Substitutions in a minibinder against a lactoylglutathione lyase family protein

The target is a lactoylglutathione lyase family protein from Pseudonocardiaceae.

Target sequence: MSETLNSSGFFELGSDDPQRTEEFYGSLFGWNFGPGHGRPYTFITLPNGRMLGALWDTTEEPGTGLPPNYIVNVIEVADVEDTVRRATEAGGTVVISPTRVEQGTHFAYLRDPAGLLFAVATPVAEQQG

Starting minibinder sequence: PISLRDIFAEGLELYKKSGGKFPVPPFNAAAAVAAMRNGIDIQDLIEVADEFFDKVKEWKKQQ

The two are predicted to dock like this:
Amino acid sequence: MSETLNSSGFFELGSDDPQRTEEFYGSLFGWNFGPGHGRPYTFITLPNGRMLGALWDTTEEPGTGLPPNYIVNVIEVADVEDTVRRATEAGGTVVISPTRVEQGTHFAYLRDPAGLLFAVATPVAEQQG
Amino acid sequence: PISLRDIFAEGLELYKKSGGKFPVPPFNAAAAVAAMRNGIDIQDLIEVADEFFDKVKEWKKQQ
Repeated sequence: MSETLNSSGFFELGSDDPQRTEEFYGSLFGWNFGPGHGRPYTFITLPNGRMLGALWDTTEEPGTGLPPNYIVNVIEVADVEDTVRRATEAGGTVVISPTRVEQGTHFAYLRDPAGLLFAVATPVAEQQG
Repeated sequence: PISLRDIFAEGLELYKKSGGKFPVPPFNAAAAVAAMRNGIDIQDLIEVADEFFDKVKEWKKQQ
């Protein structure tokens, strides 16, 4: 079983002023944001190349339930649909329904009972011939 | 091993098929997590994601 299951190793920031967000975290912690201007989604790395997360420009597309400014941890799970079922039974709600990309990704965005956003994803591509 | 180009190609097709309703931020986040767990070079992820956004922008101009 993967050592990273049920843990978070990636976060996503949403911002309606992504340039200001980049300047703030860049000056405070030395985070790098790339690729550069003209992209609504940029990745956040440390100078040593470690990936931390990403930054989404919430003004690019009207959100389908995402607020203009947010942070979401992406929790790695074995089974997105089972996790969503268990989450909703426990008082959570679905923001972005389970979505499968057959080539190797499956994800959902949820709120916990207090309304706090989080995401779940399967990080392992299944090598099915 | 996974192929980022295949993942993003399918993501683009799903985006078009949905009429632009495909959830782009979560898709990119999930693809990034998959890339990290499969030892894929971060620069390759960034390049493929960048190409994806170019193709989305081009498709939106045609609508």

All structures here are computer models, and the changes in binding are estimated from them without any experimental test.

Trial 1 makes the substitution P26->M in the starting binder, our first reference, and computed binding goes down. In the binder's second helix, proline rests against target I96, F107 and Y109. Methionine keeps the aromatic contacts and reaches target A119, but leaves I96, while the binder's first helix loses some contact with target Q103 and T105. A long side chain may fit this hydrophobic patch less well than a compact one. The reference is unchanged.

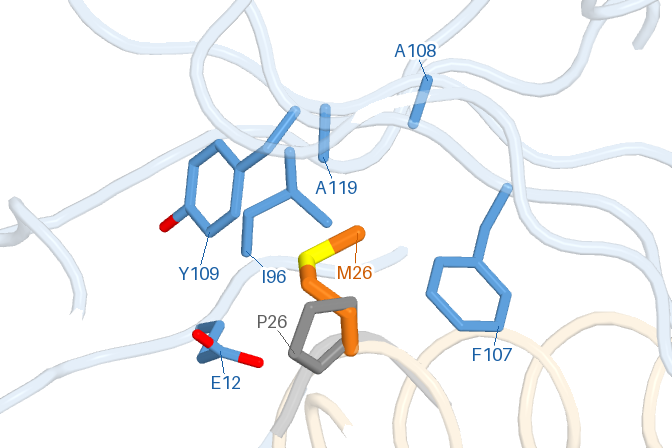
P26->M is shown with the old side chain in gray, the new one in orange, and target residues including I96, F107, Y109 and A119 in blue. Only one of the repeated predictions is pictured each time, with dashes for its possible hydrogen bonds; only those that persist from model to model count as bonds in the text.

Trial 2, A34->L, brings a predicted gain. Alanine, further along the second helix, only grazes target G104, T105 and P123. Leucine reaches far enough to settle against target G104, P123 and V124. Filling this space with nonpolar surface probably outweighs the loss of contacts from binder I7 to target T105 and from binder F22 to target T99. The design with L34 becomes the reference.

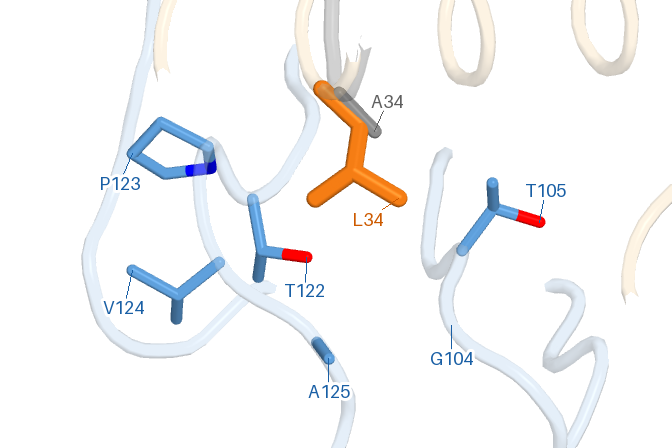
A34->L is shown with target G104, T105, P123 and V124.

Trial 3 tries P25->K, and the result is a predicted loss. Near the start of the second helix, proline lies against target Y41 and W56, with a backbone hydrogen bond to Y41. Lysine still touches both rings and adds a salt bridge to target E61, but the hydrogen bond disappears and binder V24 leaves W56. The new charge pair apparently does not make up for proline's shape and rigidity. P25 stays.

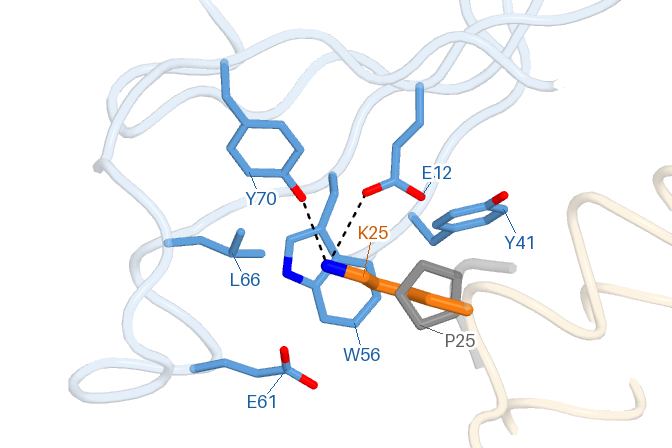
P25->K is shown near target Y41, W56 and E61.

With V33->M in trial 4, computed binding goes down sharply. This second-helix valine sits among target F10, V74, E76 and P123. Methionine retains those neighbors and adds target A121, yet binder L34 loses target V124, binder R37 loses target T4, and binder N38 loses its hydrogen bond to the backbone of P123. The longer side chain may push this end of the helix out of place. The reference keeps V33.

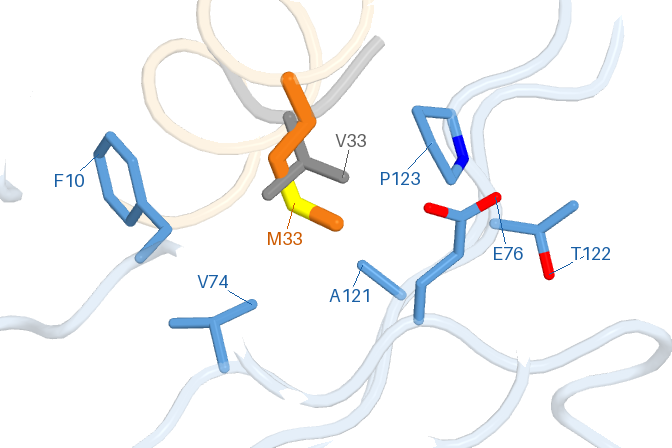
V33->M is shown among target F10, V74, E76, A121 and P123.

Trial 5 introduces F22->Y and gives a large predicted loss. Phenylalanine, in the loop before the second helix, touches target V101, whereas tyrosine lies against target T99 and F107. Some contacts appear elsewhere, but binder I2 separates from target A125, and binder D6 and I7 from target Q103. Accommodating the added hydroxyl may move the ring and disturb the first helix. F22 is retained.

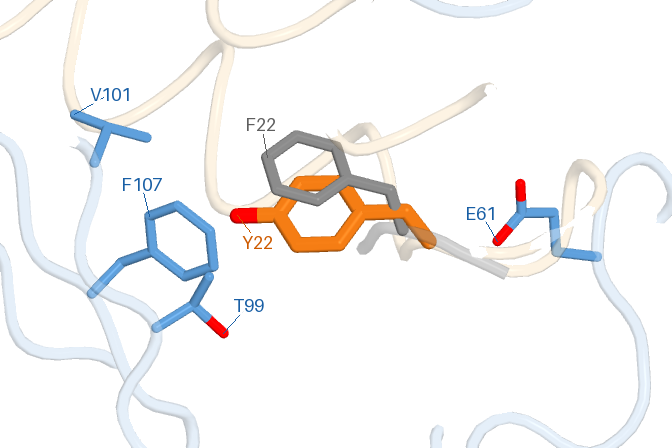
F22->Y is shown with target T99, V101 and F107.

In trial 6, A30->K sends computed binding far down. Alanine on the second helix fits against T105 and F107 in a target strand. With lysine, the modeling finds no reliable bound arrangement, so new contacts cannot be described. A likely explanation is that this close approach leaves neither room for a long side chain nor water for its charge. The substitution is dropped.

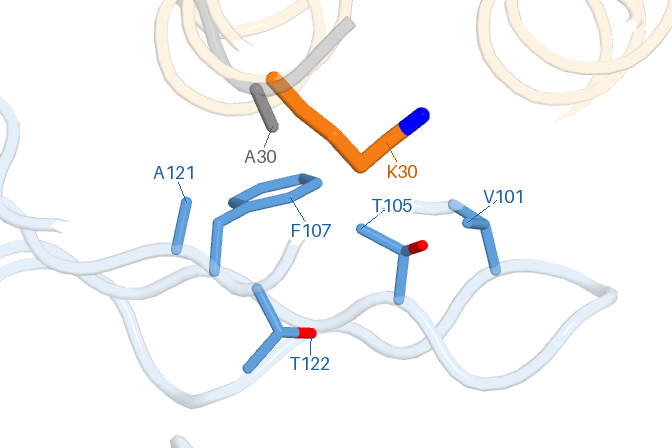
A30->K is shown near target V101, T105, F107 and A121.

Trial 7 makes A31->L, with a predicted loss. At this second-helix position, alanine and leucine both only brush target T105, so the extra bulk adds little. Meanwhile, binder D6 and E10 lose contact with target Q103, including the hydrogen bond from E10 to its backbone. Leucine may be displacing the binder's own first helix. A31 stays.

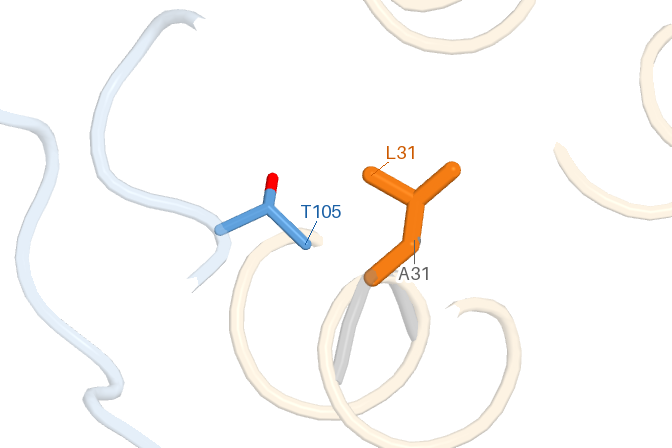
A31->L is shown beside target T105.

Trial 8 makes P26->A, and computed binding goes up. Alanine keeps the contacts with target F107 and Y109 while giving up I96 in this model, and binder Y15 gains a hydrogen bond to target E61. Together with the methionine result, this suggests that a small side chain lets the second helix seat more comfortably against the aromatic patch. The reference now carries A26 and L34.

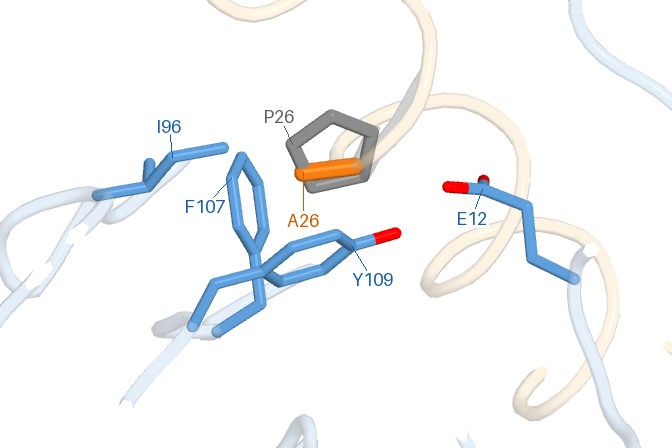
P26->A is shown with target I96, F107 and Y109.

Trial 9, D50->N, leaves computed binding about level. Aspartate in the third helix touches target P35 and forms a salt bridge with target R39. Neutral asparagine instead hydrogen bonds to the backbone of P35 and lies against R39, with a backbone hydrogen bond there too. Binder F53 also reaches target W56. One set of polar interactions seems to replace another of similar value, and the reference keeps D50.

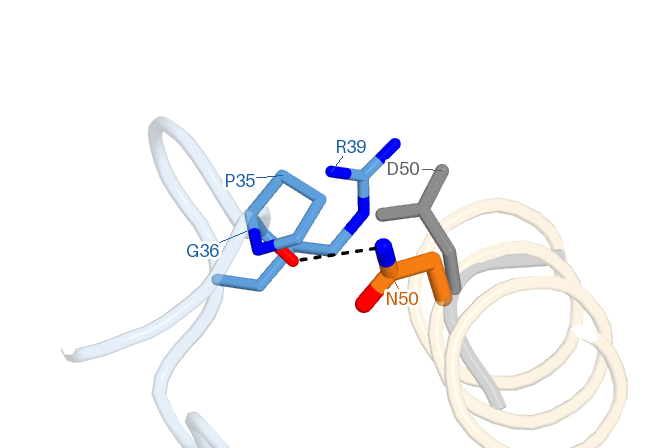
D50->N is shown beside target P35, G36 and R39.

Trial 10 combines M36->R/R37->E/I42->L and yields a predicted loss. At the end of the second helix, the salt bridge to target E76 passes from binder position 37 to the new R36, which also hydrogen bonds to the backbone of target G9 but lacks methionine's contact with target F10. Binder E37 hydrogen bonds to target T4, yet places a negative charge beside E76. In the third helix, L42 touches target M51 as isoleucine did. Charge repulsion is a plausible cause, though no substitution is isolated. None is kept.

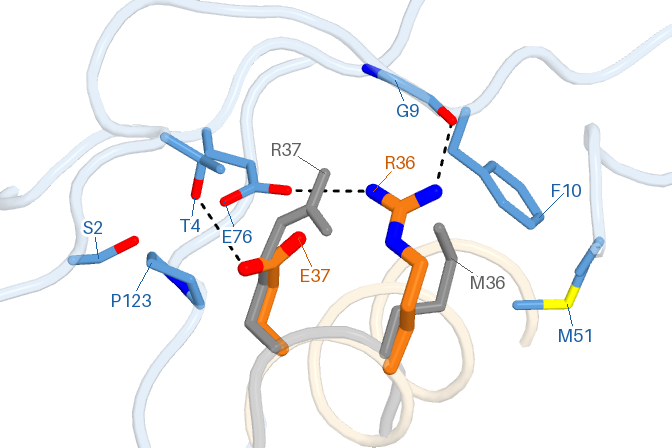
M36->R and R37->E are shown with target T4, G9, F10, M51 and E76.

After D6->A in trial 11, predicted binding is essentially unchanged. Both residues touch target Q103 from the first helix, and no other contacts shift. The carboxylate therefore seems to contribute little here. The reference retains D6.

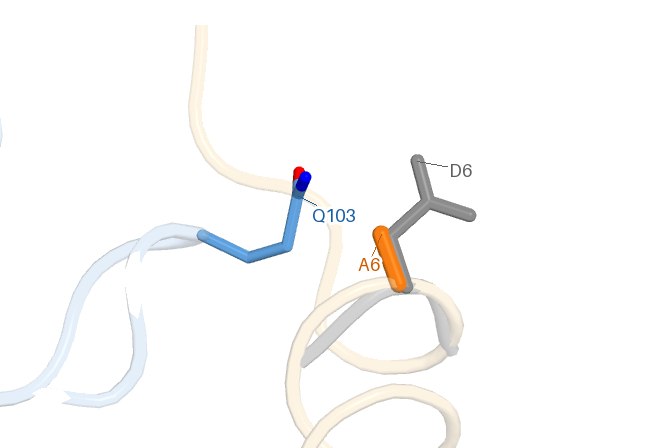
D6->A is shown next to target Q103.

Trial 12 combines D6->K/E10->D/A30->R, and the predicted loss is large. In the reference, binder D6 touches target Q103, binder E10 hydrogen bonds to the backbone of target E102 and Q103, and binder A30 sits against target T105 and F107. The variant cannot be placed on the target with confidence. Arginine at position 30 recalls the lysine of trial 6, but the shorter acid and reversed charge in the first helix could also matter. The reference stands.

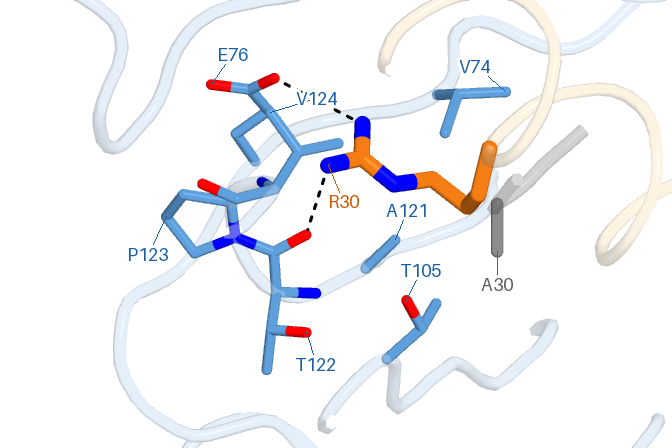
A30->R is shown among target V74, E76, T105, A121 and P123.

Trial 13 tries N28->M, with no appreciable change in computed binding. Methionine lies against target Y41 from the second helix, just as asparagine does, while binder M36 loses contact with target M51. The tyrosine seems to accept either a polar or a nonpolar neighbor here. The reference keeps N28.

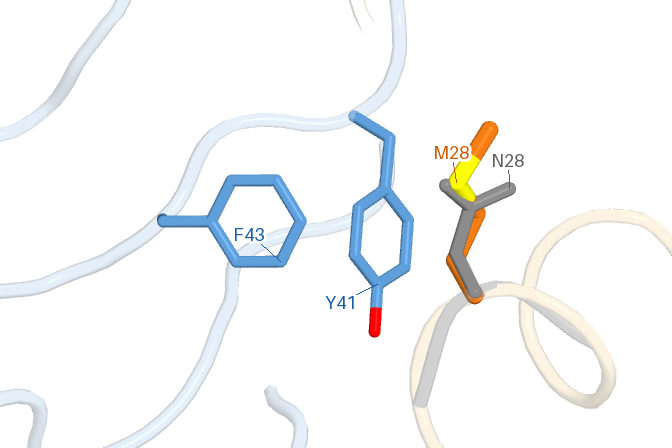
N28->M is shown with target Y41 and F43.

In trial 14, F27->M produces a large predicted loss. This second-helix phenylalanine meets target V101 and F107, and its replacement leaves no dependable model of the complex. Methionine is also hydrophobic, so the broad, rigid ring is probably what matters, whether for fitting the target or for supporting the binder's own shape. F27 stays.

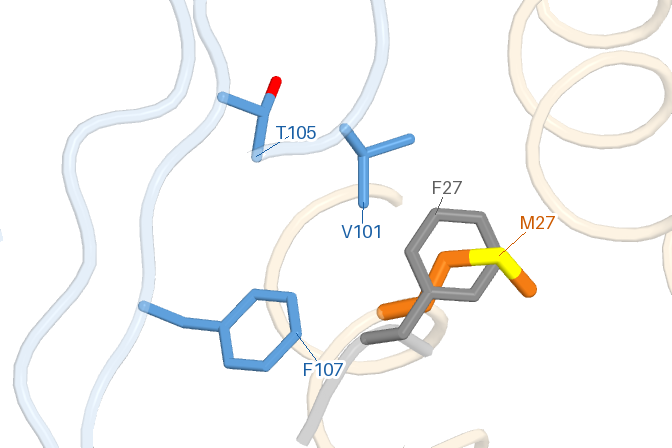
F27->M is shown near target V101, T105 and F107.

Trial 15 combines V24->L/N28->M/D50->N, and computed binding goes up. At the start of the second helix, L24 keeps valine's contact with target W56 and extends to target E61. Binder M28 now touches target F43 as well as Y41, and binder N50 again trades the salt bridge for hydrogen bonds with target P35 and R39. Binder F22 gains target T99 and binder F53 gains W56, although binder P25 no longer rests on Y41. The substitutions at 28 and 50 were each neutral alone, so the gain could come from L24 or from the combination. All three enter the reference.

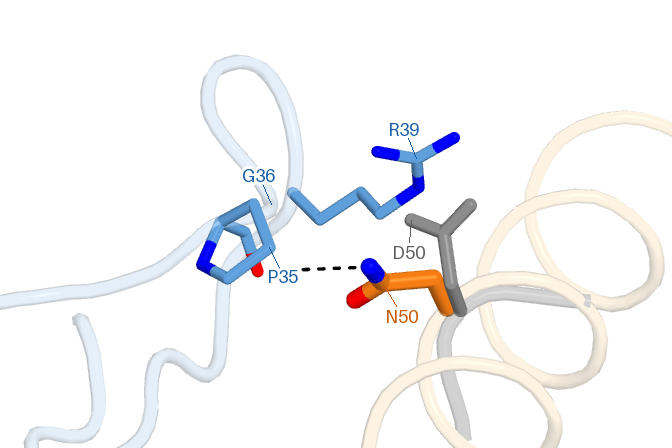
D50->N, one of this trial's substitutions, is shown with target P35, G36 and R39.

With E10->D/A26->L/D54->A in trial 16, computed binding goes down steeply. The shorter D10 loses the first helix's hydrogen bonds to the backbone of target E102 and Q103, and leaves its charge near that of E102. Binder L26 keeps target F107 and Y109 but exchanges I96 for A108, putting bulk where alanine was favored. In the third helix, A54 gives up the salt bridge to target R39 and makes no lasting contact. Each change could plausibly hurt, and their shares cannot be separated. All are discarded.

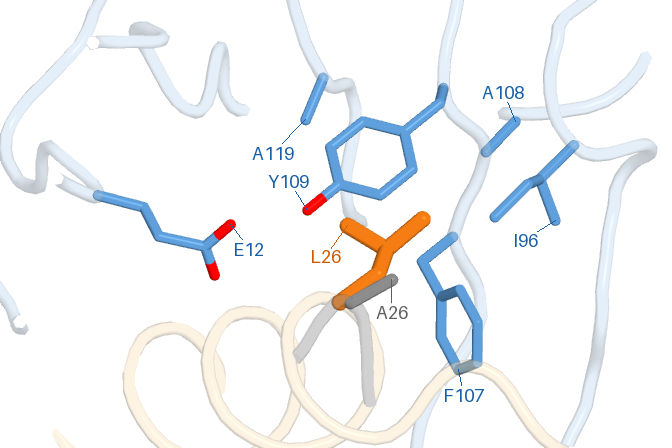
A26->L is shown with target I96, F107, A108 and Y109.

Trial 17 makes V33->L, and computed binding holds roughly steady. Leucine keeps target V74, E76 and P123 and loses F10, without the disruption of neighboring contacts seen with methionine. The site appears to tolerate a somewhat larger branched side chain better than a long unbranched one, although the two were tried on different references. V33 remains.

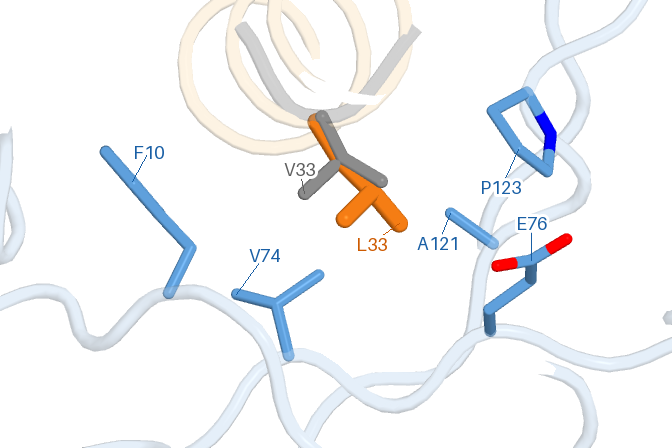
V33->L is shown among target F10, V74, E76 and P123.

Trial 18, P23->Y, results in a predicted loss. Proline in the loop before the second helix touches target I96 and F107. Tyrosine keeps I96, leaves F107, reaches target T64 and L66, and hydrogen bonds to target Y70. However, binder D6 and E10 lose their hold on target Q103, and D6 ends up near the like charge of target E102. Removing the rigid proline may rearrange the first helix at a cost that the new contacts do not repay. P23 stays.

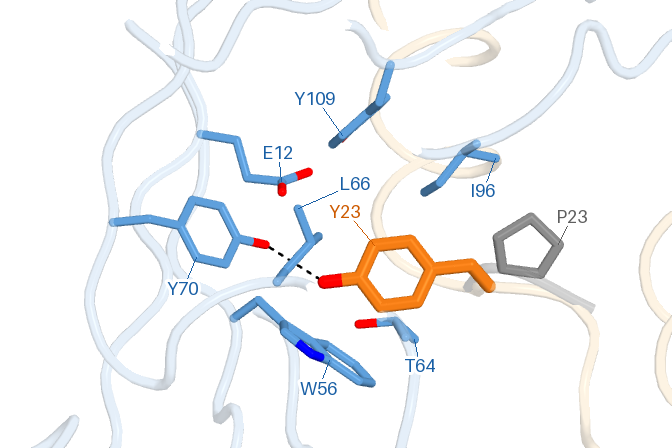
P23->Y is shown with target T64, L66, Y70 and I96.

The best design overall is the reference from trial 15, which carries V24->L/P26->A/N28->M/A34->L/D50->N. It shows a large predicted gain over the start, and its interface is modeled with confidence.

Final sequence: PISLRDIFAEGLELYKKSGGKFPLPAFMAAAAVLAMRNGIDIQDLIEVANEFFDKVKEWKKQQ

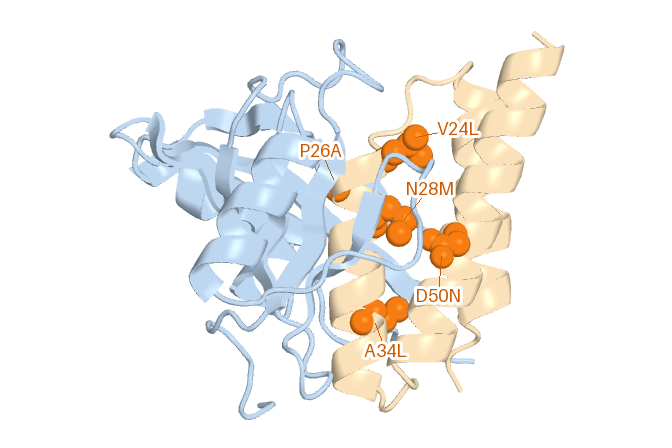
The whole final complex is shown with the target in pale blue, the binder in pale orange, and side chains that differ from the start as orange spheres.

For this target, the predictions favor a binder whose second helix lays closely fitted, mostly nonpolar side chains across the target's strands. They favor alanine at binder positions 26 and 30 beside target F107, an aromatic ring at 27, valine or leucine at 33, and leucine at 34 to reach target P123 and V124. Binder F22, P23 and P25 are each preferred to the replacement tried, perhaps because they shape the approach to that helix. Binder L24, M28 and N50 are favored as a set.

Around this center, the favored models keep polar links from binder E10 to the backbone of target E102 and Q103, from binder R37 to target E76, and from binder D54 to target R39, though these positions were changed only in combinations. Binder position 6 accepts aspartate or alanine, and position 50 aspartate or asparagine. The predictions argue against a long charged side chain at binder position 30, added bulk at 26 or 31, methionine at 27 or 33, and probably an acid beside target E76. They also disfavor new local contacts that come at the expense of the first helix's hold on the target loop around Q103.